A nanobody against an aromatic-ring-hydroxylating dioxygenase beta subunit

The target, a dioxygenase beta subunit: MSAHRNDAEFRRQVEDFLYLEASYLDRPDLDRWIELYTDDGTYWMPAVEDQEDPHNHLSLIYDDRVMMEIRRRNFVHPRAASKDYAVRCSHLIGNVRITEFDEATGNCTVTSNFHCAYWYWEEQTLFAGTYRHELVMTDEGLRIRHKRVDLINADAVHGAIIIYL

The starting nanobody: EVQLQESGGGLVQAGGSLRLSCAASGSISSGDIMGWYRQAPGKQREVVAVILDDSFTYYVDSVKGRFTISRDNAKNTVYLQMNSLKPEDTAVYYCNVRDMFNSVMAEWGKGTLVTVSS

Structure prediction before any mutation:
């Protein structure tokens, strides 16, 4: 009954997965968050909305799984002076749409909107934009092969973005 | 603004060695992450080696024990010493520099071709 995989039940499964990811980012629990990715998984925040190739232009963030693990390790590095000013955030995810679905594999492409309220050094900032998740179905459930994050102000001058969105 | 230029590629027989260099046209600090990637025709670009500082390096399993990444911050240069080369190491090699808190400080360079013949 492959066609029903696009029904309300599968949509809820996809939504719950995106909410699980957001919860890991909000805690933060980057160990669990990185485990949501496949071994070849990537996270991409392009600097221009129409960028289709992360290798031909600068990106705000473009990380493979190796780089995600390096940043996680160094984000909690023992010499970090600002441990008392830990980053806190709150994600809201909405407008979830499954735009592609492969009945043979269960793989799908999902678009959504997000807002992330971000607290650091006594300041609150809002990031807003859209996600595109390329999800694969595995024996252990959904996993992320590619996550694209398009900020509505991607082409603005940004300071350090020290979190994953 | 940092611009990157790779060099040191060439044709080498299996079992041989090459040393790649990547010069940056801007300042690289000790906190920046530097790495080497490679891309064979028709394949995705893959990480080869990453260095943060003298105490942290990463190598993909296929090159462990054969390749050594190093950096010279005074010369704004990262190196890849490649020993015991195999035909499957044939690829265009690219360097990259990233801030610990920003993903990319420079556009990818043009790369340097390494060809390993049997």
């Amino acid at each position: 009954m492959s066609a029903h995989r696009n029904d309300a039940e599968f949509r809820r499964q996809v939504e719950d997965f995106l909410y699980l990811e957001a919860s890991y980012l909000d805690r933060p629990d980057l160990d669990r968050w990185i485990e949501l990715y496949t071994d070849d998984g990537t996270y991409w925040m392009p600097a221009v909305e129409d960028q289709e190739d992360p290798h031909n232009h600068l990106s705000l963030i473009y990380d493979d799984r190796v780089m995600m693990e390096i940043r996680r390790r160094n984000f909690v590095h023992p010499r970090a002076a600002s441990k008392d000013y830990a980053v806190r955030c709150s994600h809201l995810i909405g407008n979830v749409r499954i735009t592609e679905f492969d009945e043979a594999t269960g793989n799908c492409t999902v678009t959504s909107n997000f807002h992330c309220a971000y607290w650091y050094w006594e300041e609150q900032t809002l990031f807003a934009g859209t996600y595109r998740h390329e999800l694969v179905m595995t024996d252990e459930g959904l996993r992320i092969r590619h996550k694209r994050v398009d900020l509505i102000n991607a082409d603005a001058v940004h300071g350090a973005i020290i979190i994953y969105l | 603004e940092v611009q990157l230029q790779e060099s040191g590629g060439g044709l080498v027989q299996a079992g041989g060695s090459l040393r790649l260099s990547c010069a940056a046209s801007g300042s690289i600090s000790s906190g920046d992450i530097m790495g080497w990637y490679r891309q064979a025709p028709g394949k995705q670009r893959e990480v080869v080696a990453v260095i943060l500082d003298d105490s942290f390096t990463y190598y993909v399993d296929s090159v462990k024990g054969r390749f050594t990444i190093s950096r010279d911050n005074a010369k704004n240069t990262v190196y890849l010493q490649m020993n015991s080369l195999k035909p499957e190491d044939t690829a265009v090699y690219y360097c990259n520099v990233r801030d610990m808190f920003n993903s990319v400080m420079a556009e990818w360079g043009k790369g340097t071709l390494v060809t390993v013949s049997s």

The site comprises a target strand around S59 to D64, a helical face from V66 to N74, and neighbouring loops bearing H55, L58 and the largely hydrophobic stretch from G159 to Y164. The nanobody meets the helix mainly with I33 in CDR1, framework V47, and V50, F56 and Y58 in CDR2, while CDR3 reaches across helix, strand and loops. Both chains are numbered sequentially, without an antibody scheme.

All structures and changes in binding described here are computed, and none has been measured. Each mutant is compared with the template, the best design up to that point.

F56I/M100L is predicted to bind far more weakly than the starting template. Binder F56 lies against target I70 and R73, while M100 rests on target N74 and hydrogen-bonds to R71 through its backbone. Both replacements are hydrophobic but branched, and may fit less well than a flat ring and a flexible chain. The mutant cannot be placed reliably, so this remains conjecture.

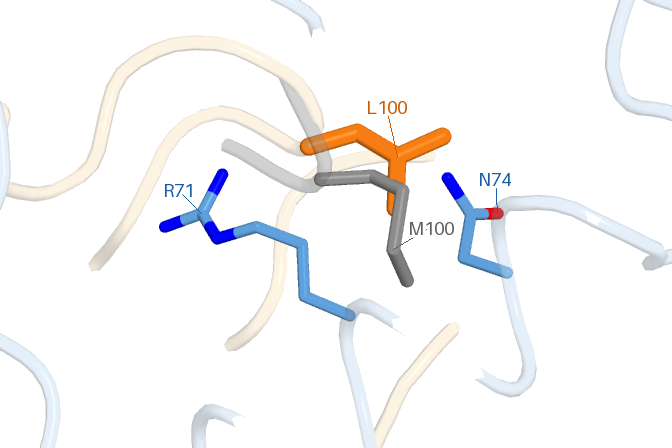
M100L near target R71 and N74, with the old side chain gray, the new one orange and target residues blue. The close-ups each come from a single predicted structure, whose polar contacts are dashed; the text goes by what most predictions agree on, which may be fewer bonds.

Y58R/F101P also underperforms badly in silico. It removes the binder rings that cover target V66 and I162, and no dependable complex emerges. Arginine brings charge to a hydrophobic contact and proline restricts the CDR3 backbone, either of which could be costly.

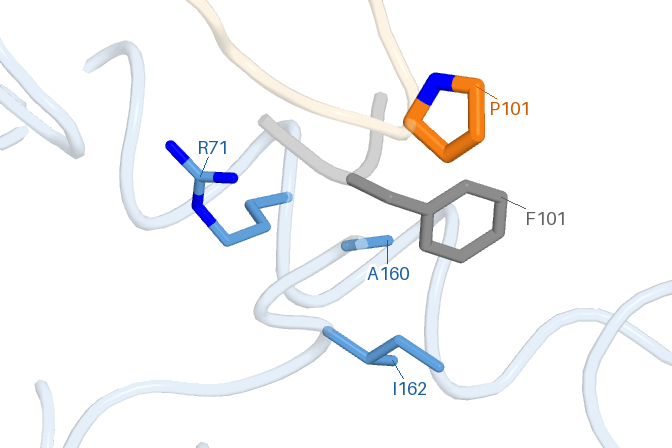
F101P with target R71, A160 and I162.

E107Q leaves predicted binding essentially unchanged and is not kept. Glutamine sits against target L58 just as glutamate does, suggesting that the charge matters little here. Binder M105 gains contact with target L58, S59 and L60, to no evident benefit.

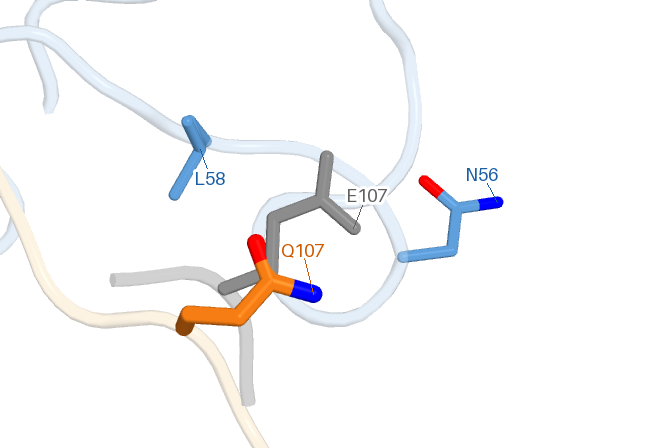
E107Q beside target N56 and L58.

With L52E, the mutant performs about as well as the template in silico. Binder L52 only grazes target N74, whereas glutamate hydrogen-bonds to it and forms a salt bridge with R73. CDR3 shifts too: D99 and M100 lose their backbone bonds to target R71, and F101 gains one. These exchanges may cancel, or the new polar contacts may merely repay the cost of shedding water. The template stays.

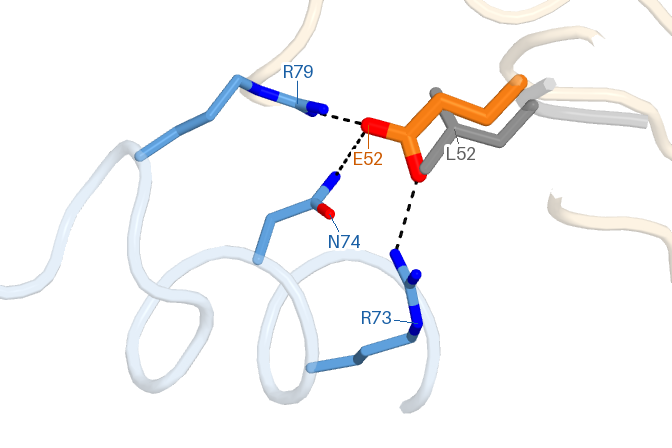
L52E with target R73, N74 and R79.

Y58R/S103A is predicted to impair binding severely, and its position on the target is uncertain. The binder again loses the ring over target V66, along with the S103 hydroxyl that bonds to target D63. Y58R has now appeared in two large losses, which makes it suspect without isolating it.

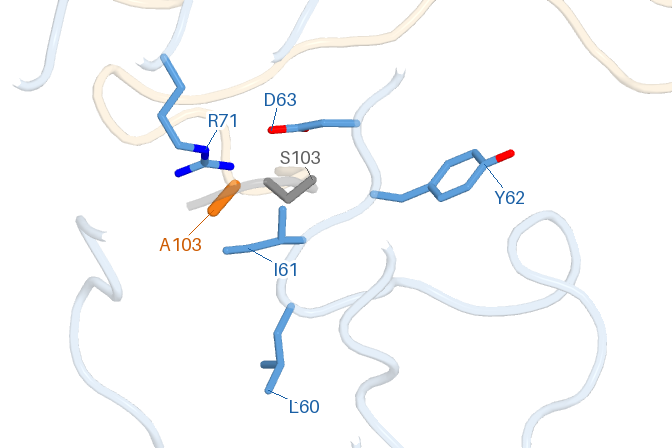
S103A beside target L60 to D63 and R71.

M100Y/F101I is predicted to bind more weakly. Binder Y100 only skims target R71 and F75 to H77, giving up the backbone bond to R71 and the contact with N74. I101 brushes target A160 and I161, where phenylalanine sat against I162. This part of CDR3 appears to need a particular shape as well as hydrophobicity.

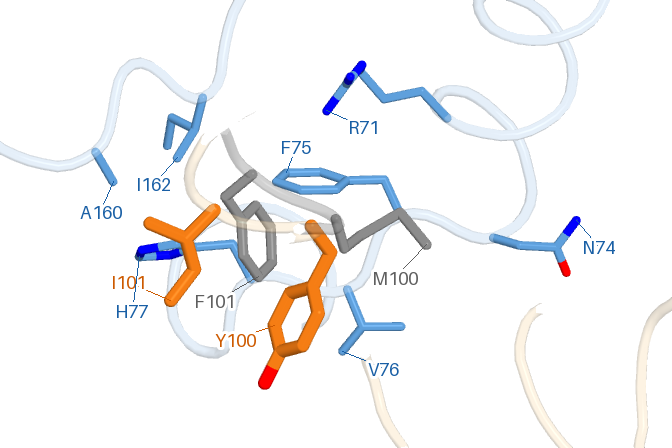
M100Y/F101I with target R71, N74 to H77, A160 and I162.

For I33Y/S103P, computed binding falls sharply and no trustworthy arrangement is found. Tyrosine enlarges the binder side chain facing target M67. Proline removes the hydroxyl that bonds to target D63 and also the backbone NH at 103, where the template pairs with target L60. That offers a plausible explanation, though the pair cannot separate the two effects.

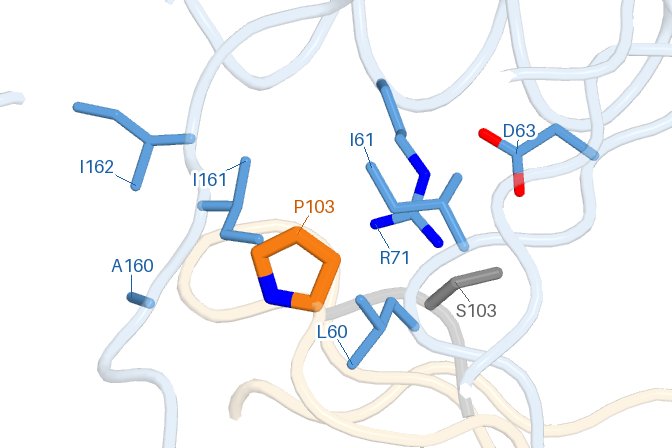
S103P laid onto the earlier design's pose, near target L60, I61, D63, R71 and A160 to I162.

R98Y/N102H underperforms by a wide margin in silico, with no well-defined complex. Binder R98 forms a salt bridge with target D63, bonds to the Y62 backbone and lies against M67, although it sits close to the like charge of R71. Tyrosine cannot supply that salt bridge. Histidine may also miss the bond that binder N102 makes to the target I161 backbone.

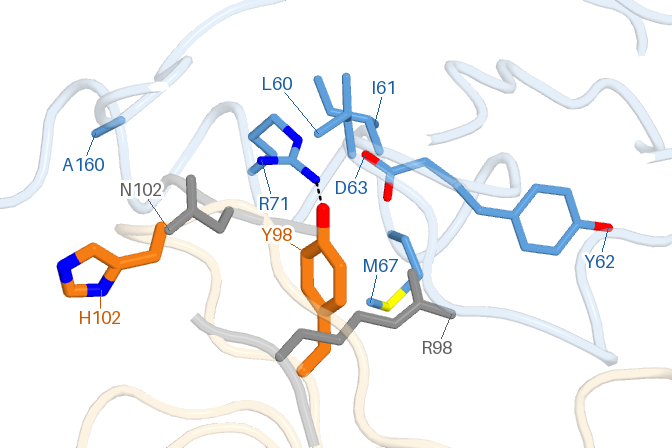
R98Y/N102H with target L60 to D63, M67, R71 and A160.

I33F/V104D is predicted to weaken binding greatly. The binder gains a ring opposite target M67 and a carboxylate where valine touches target L58. Charge against leucine is a likely liability, but the mutant's placement is too uncertain to assign blame.

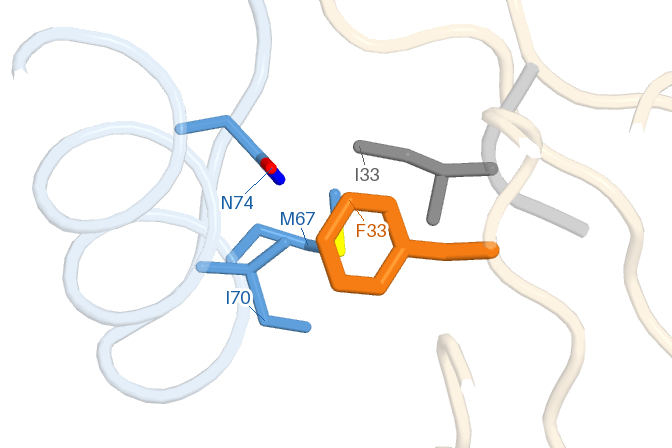
I33F facing target M67, I70 and N74.

D99G/M105F is predicted to improve binding and becomes the template. Glycine keeps the backbone bond to target R71, although binder M100 loses its own. M105 had only slight contact with target L58, whereas F105 lies against L58 and L60 and pairs backbone to backbone with L60. Binder V104 now reaches target I61, A160 and I161, and S103 is left just grazing A160. CDR3 seems to have resettled, perhaps helped by glycine's flexibility, the new ring, or both.

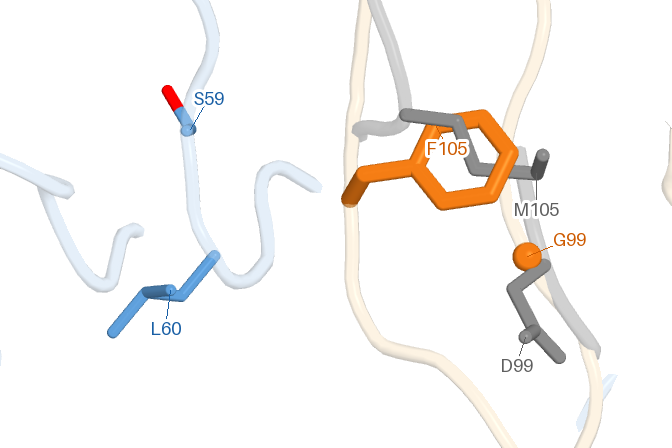
D99G/M105F near target S59 and L60, with the old binder laid onto the new pose.

S103M/E107Y outperforms this new template in silico and replaces it. Methionine reaches into a site lined by target I61, R71 and I161 to Y164, and its backbone bonds to that of I161. Y107 keeps the contact with target L58. Binder Y37 and F101 gain contacts with target D64 and Y120 respectively, and M100 regains its bond to R71, while F105 loses its backbone bond and V104 some packing. Burying a long, flexible hydrophobic chain is the likeliest source of the gain, though tyrosine may contribute.

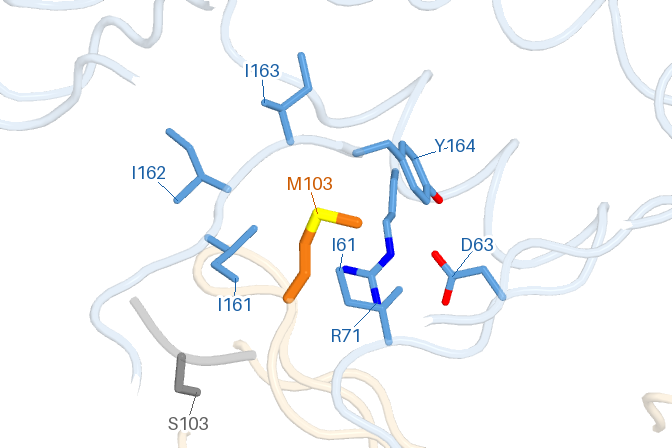
S103M among target I61, D63, R71 and I161 to Y164, with the old binder laid onto the new pose.

N102Y/F105L is predicted to bind much more weakly. Binder N102 sits against target A160 and bonds to the I161 backbone, but tyrosine only brushes them. L105 retains target L58 and loses L60, and the recent contacts with target D64 and Y120 disappear. A bulky residue at 102 and a smaller one at 105 may together unseat the loop.

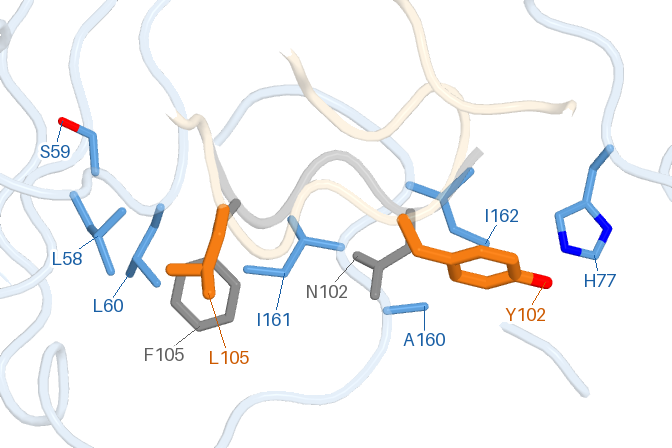
N102Y/F105L with target L58 to L60, H77 and A160 to I162.

G99D/F105Y makes no appreciable difference to predicted binding and is set aside. Aspartate preserves the backbone bond to target R71, and tyrosine covers L58 and L60 while restoring the backbone bond to L60. Binder D54 gains a salt bridge with target R73 and L52 reaches I70, but F56 and M100 leave I70, and A106 loses its backbone bond to S59. Glycine thus seems dispensable at 99, at least in this setting.

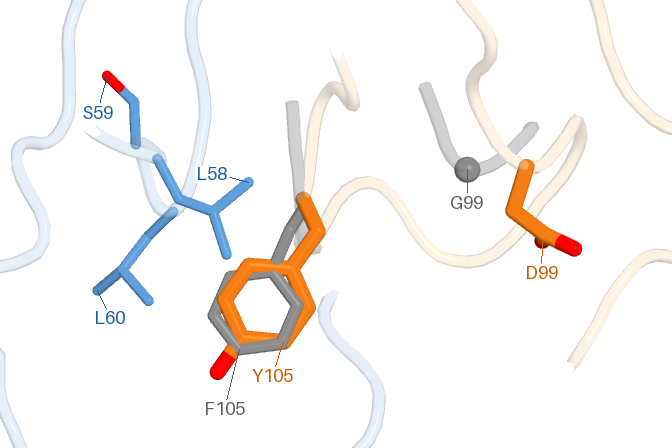
G99D/F105Y near target L58, S59 and L60.

Y58F/F101Y is likewise neutral in silico, so the template stands. Binder F58 still covers target V66, and Y101 keeps target I162 while trading packing for a hydrogen bond with Y120. At both positions the ring appears more important than the hydroxyl.

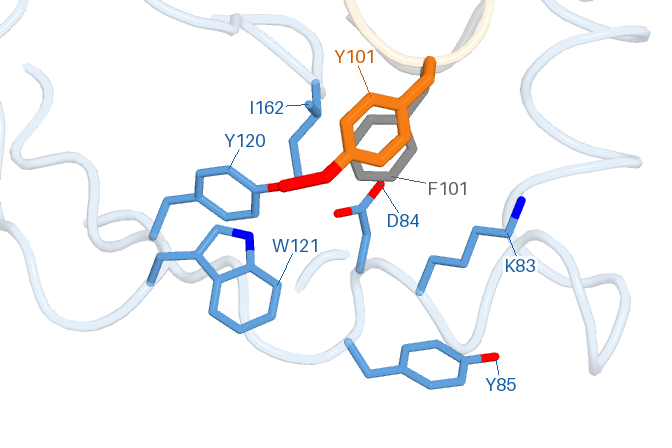
F101Y with target K83 to Y85, Y120, W121 and I162.

F56Y/M103G is predicted to impair binding greatly. Binder Y56 keeps target R73 but loses I70. Glycine gives up methionine's packing and its backbone bond to target I161, and only skirts G159 and A160. Binder V104 and F105 regain contacts with the target strand, while Y37 and M100 lose theirs with D64, I70 and R71. Vacating the methionine site probably dominates, although F56Y is not tested alone.

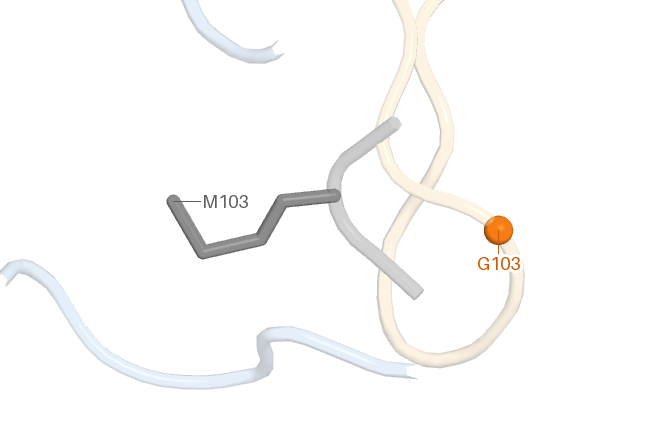
M103G, with the old binder laid onto the new pose and no target residue close enough to draw.

I33Y on its own is predicted to bind more tightly and becomes the template. Tyrosine keeps the contact with target M67, extends to I70 and hydrogen-bonds to N74, suiting a helical face that offers both hydrophobic surface and a polar partner. Binder Y58 also reaches target I70, as M100 withdraws from I70 and N74. The earlier loss with I33Y/S103P therefore probably reflects the proline, though the template has since changed.

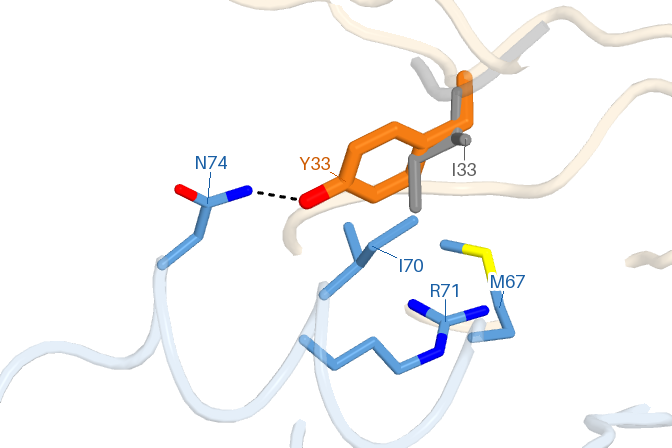
I33Y against target M67, I70, R71 and N74.

Y58D/N102T falls far below the template in silico and yields no convincing complex. Aspartate puts a short, charged group where the binder's ring covers target V66 and I70. Threonine, shorter than asparagine and branched, may not reach the target I161 backbone. Either could account for the loss, and neither is kept.

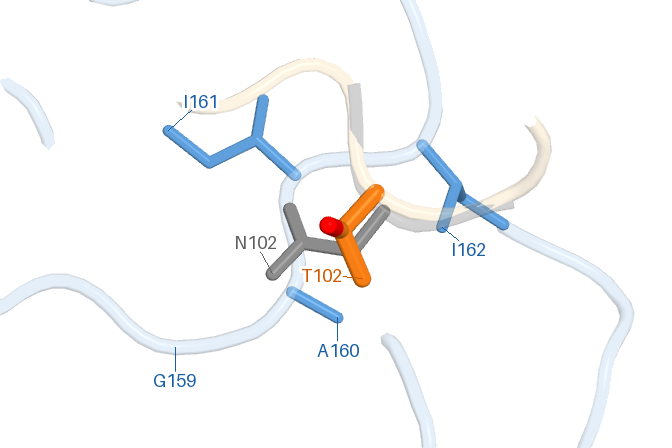
N102T beside target G159 to I162.

The best design carries I33Y/D99G/S103M/M105F/E107Y. It is predicted to bind far more tightly than the starting nanobody, and its interface is modelled with confidence.

Its sequence: EVQLQESGGGLVQAGGSLRLSCAASGSISSGDYMGWYRQAPGKQREVVAVILDDSFTYYVDSVKGRFTISRDNAKNTVYLQMNSLKPEDTAVYYCNVRGMFNMVFAYWGKGTLVTVSS

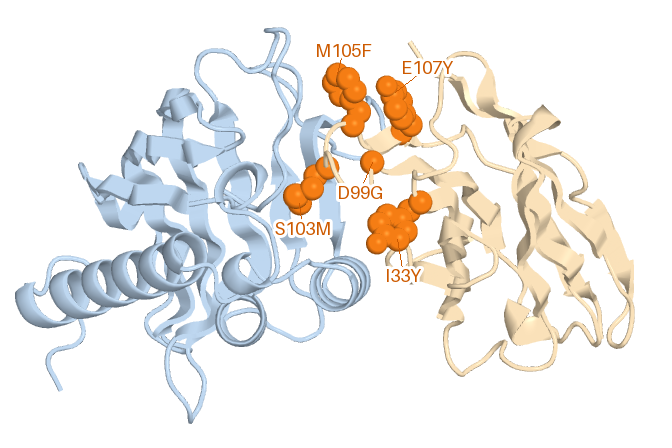
The whole final complex, with the target pale blue, the binder pale orange and side chains that differ from the start as orange spheres.

Along the target helix, the predictions favor a covering of aromatic side chains. Tyrosine at binder position 33, the only gain isolated by a single substitution, spans target M67 and I70 and bonds to N74. Phenylalanine at 56 lies over target I70 and R73, and either tyrosine or phenylalanine serves at 58, over V66.

In CDR3, they favor a long hydrophobic chain at 103 to fill the site between target I61 and I161 to Y164, with rings at 101 against I162 and at 105 against L58 and L60. Binder R98 and N102 supply polar anchors to target D63 and the I161 backbone, and M100 a backbone bond to R71. All three are best retained, although their replacements were only tested in pairs. Positions 99 and 107 appear more tolerant.

On the same paired evidence, the predictions argue against charge at binder positions 58 and 104, proline at 101 or 103, and stripping the side chain from 103. An extra salt bridge to target R73 brings no computed gain. What this target appears to want is close hydrophobic packing, held in place by well-positioned hydrogen bonds, many of them to its backbone.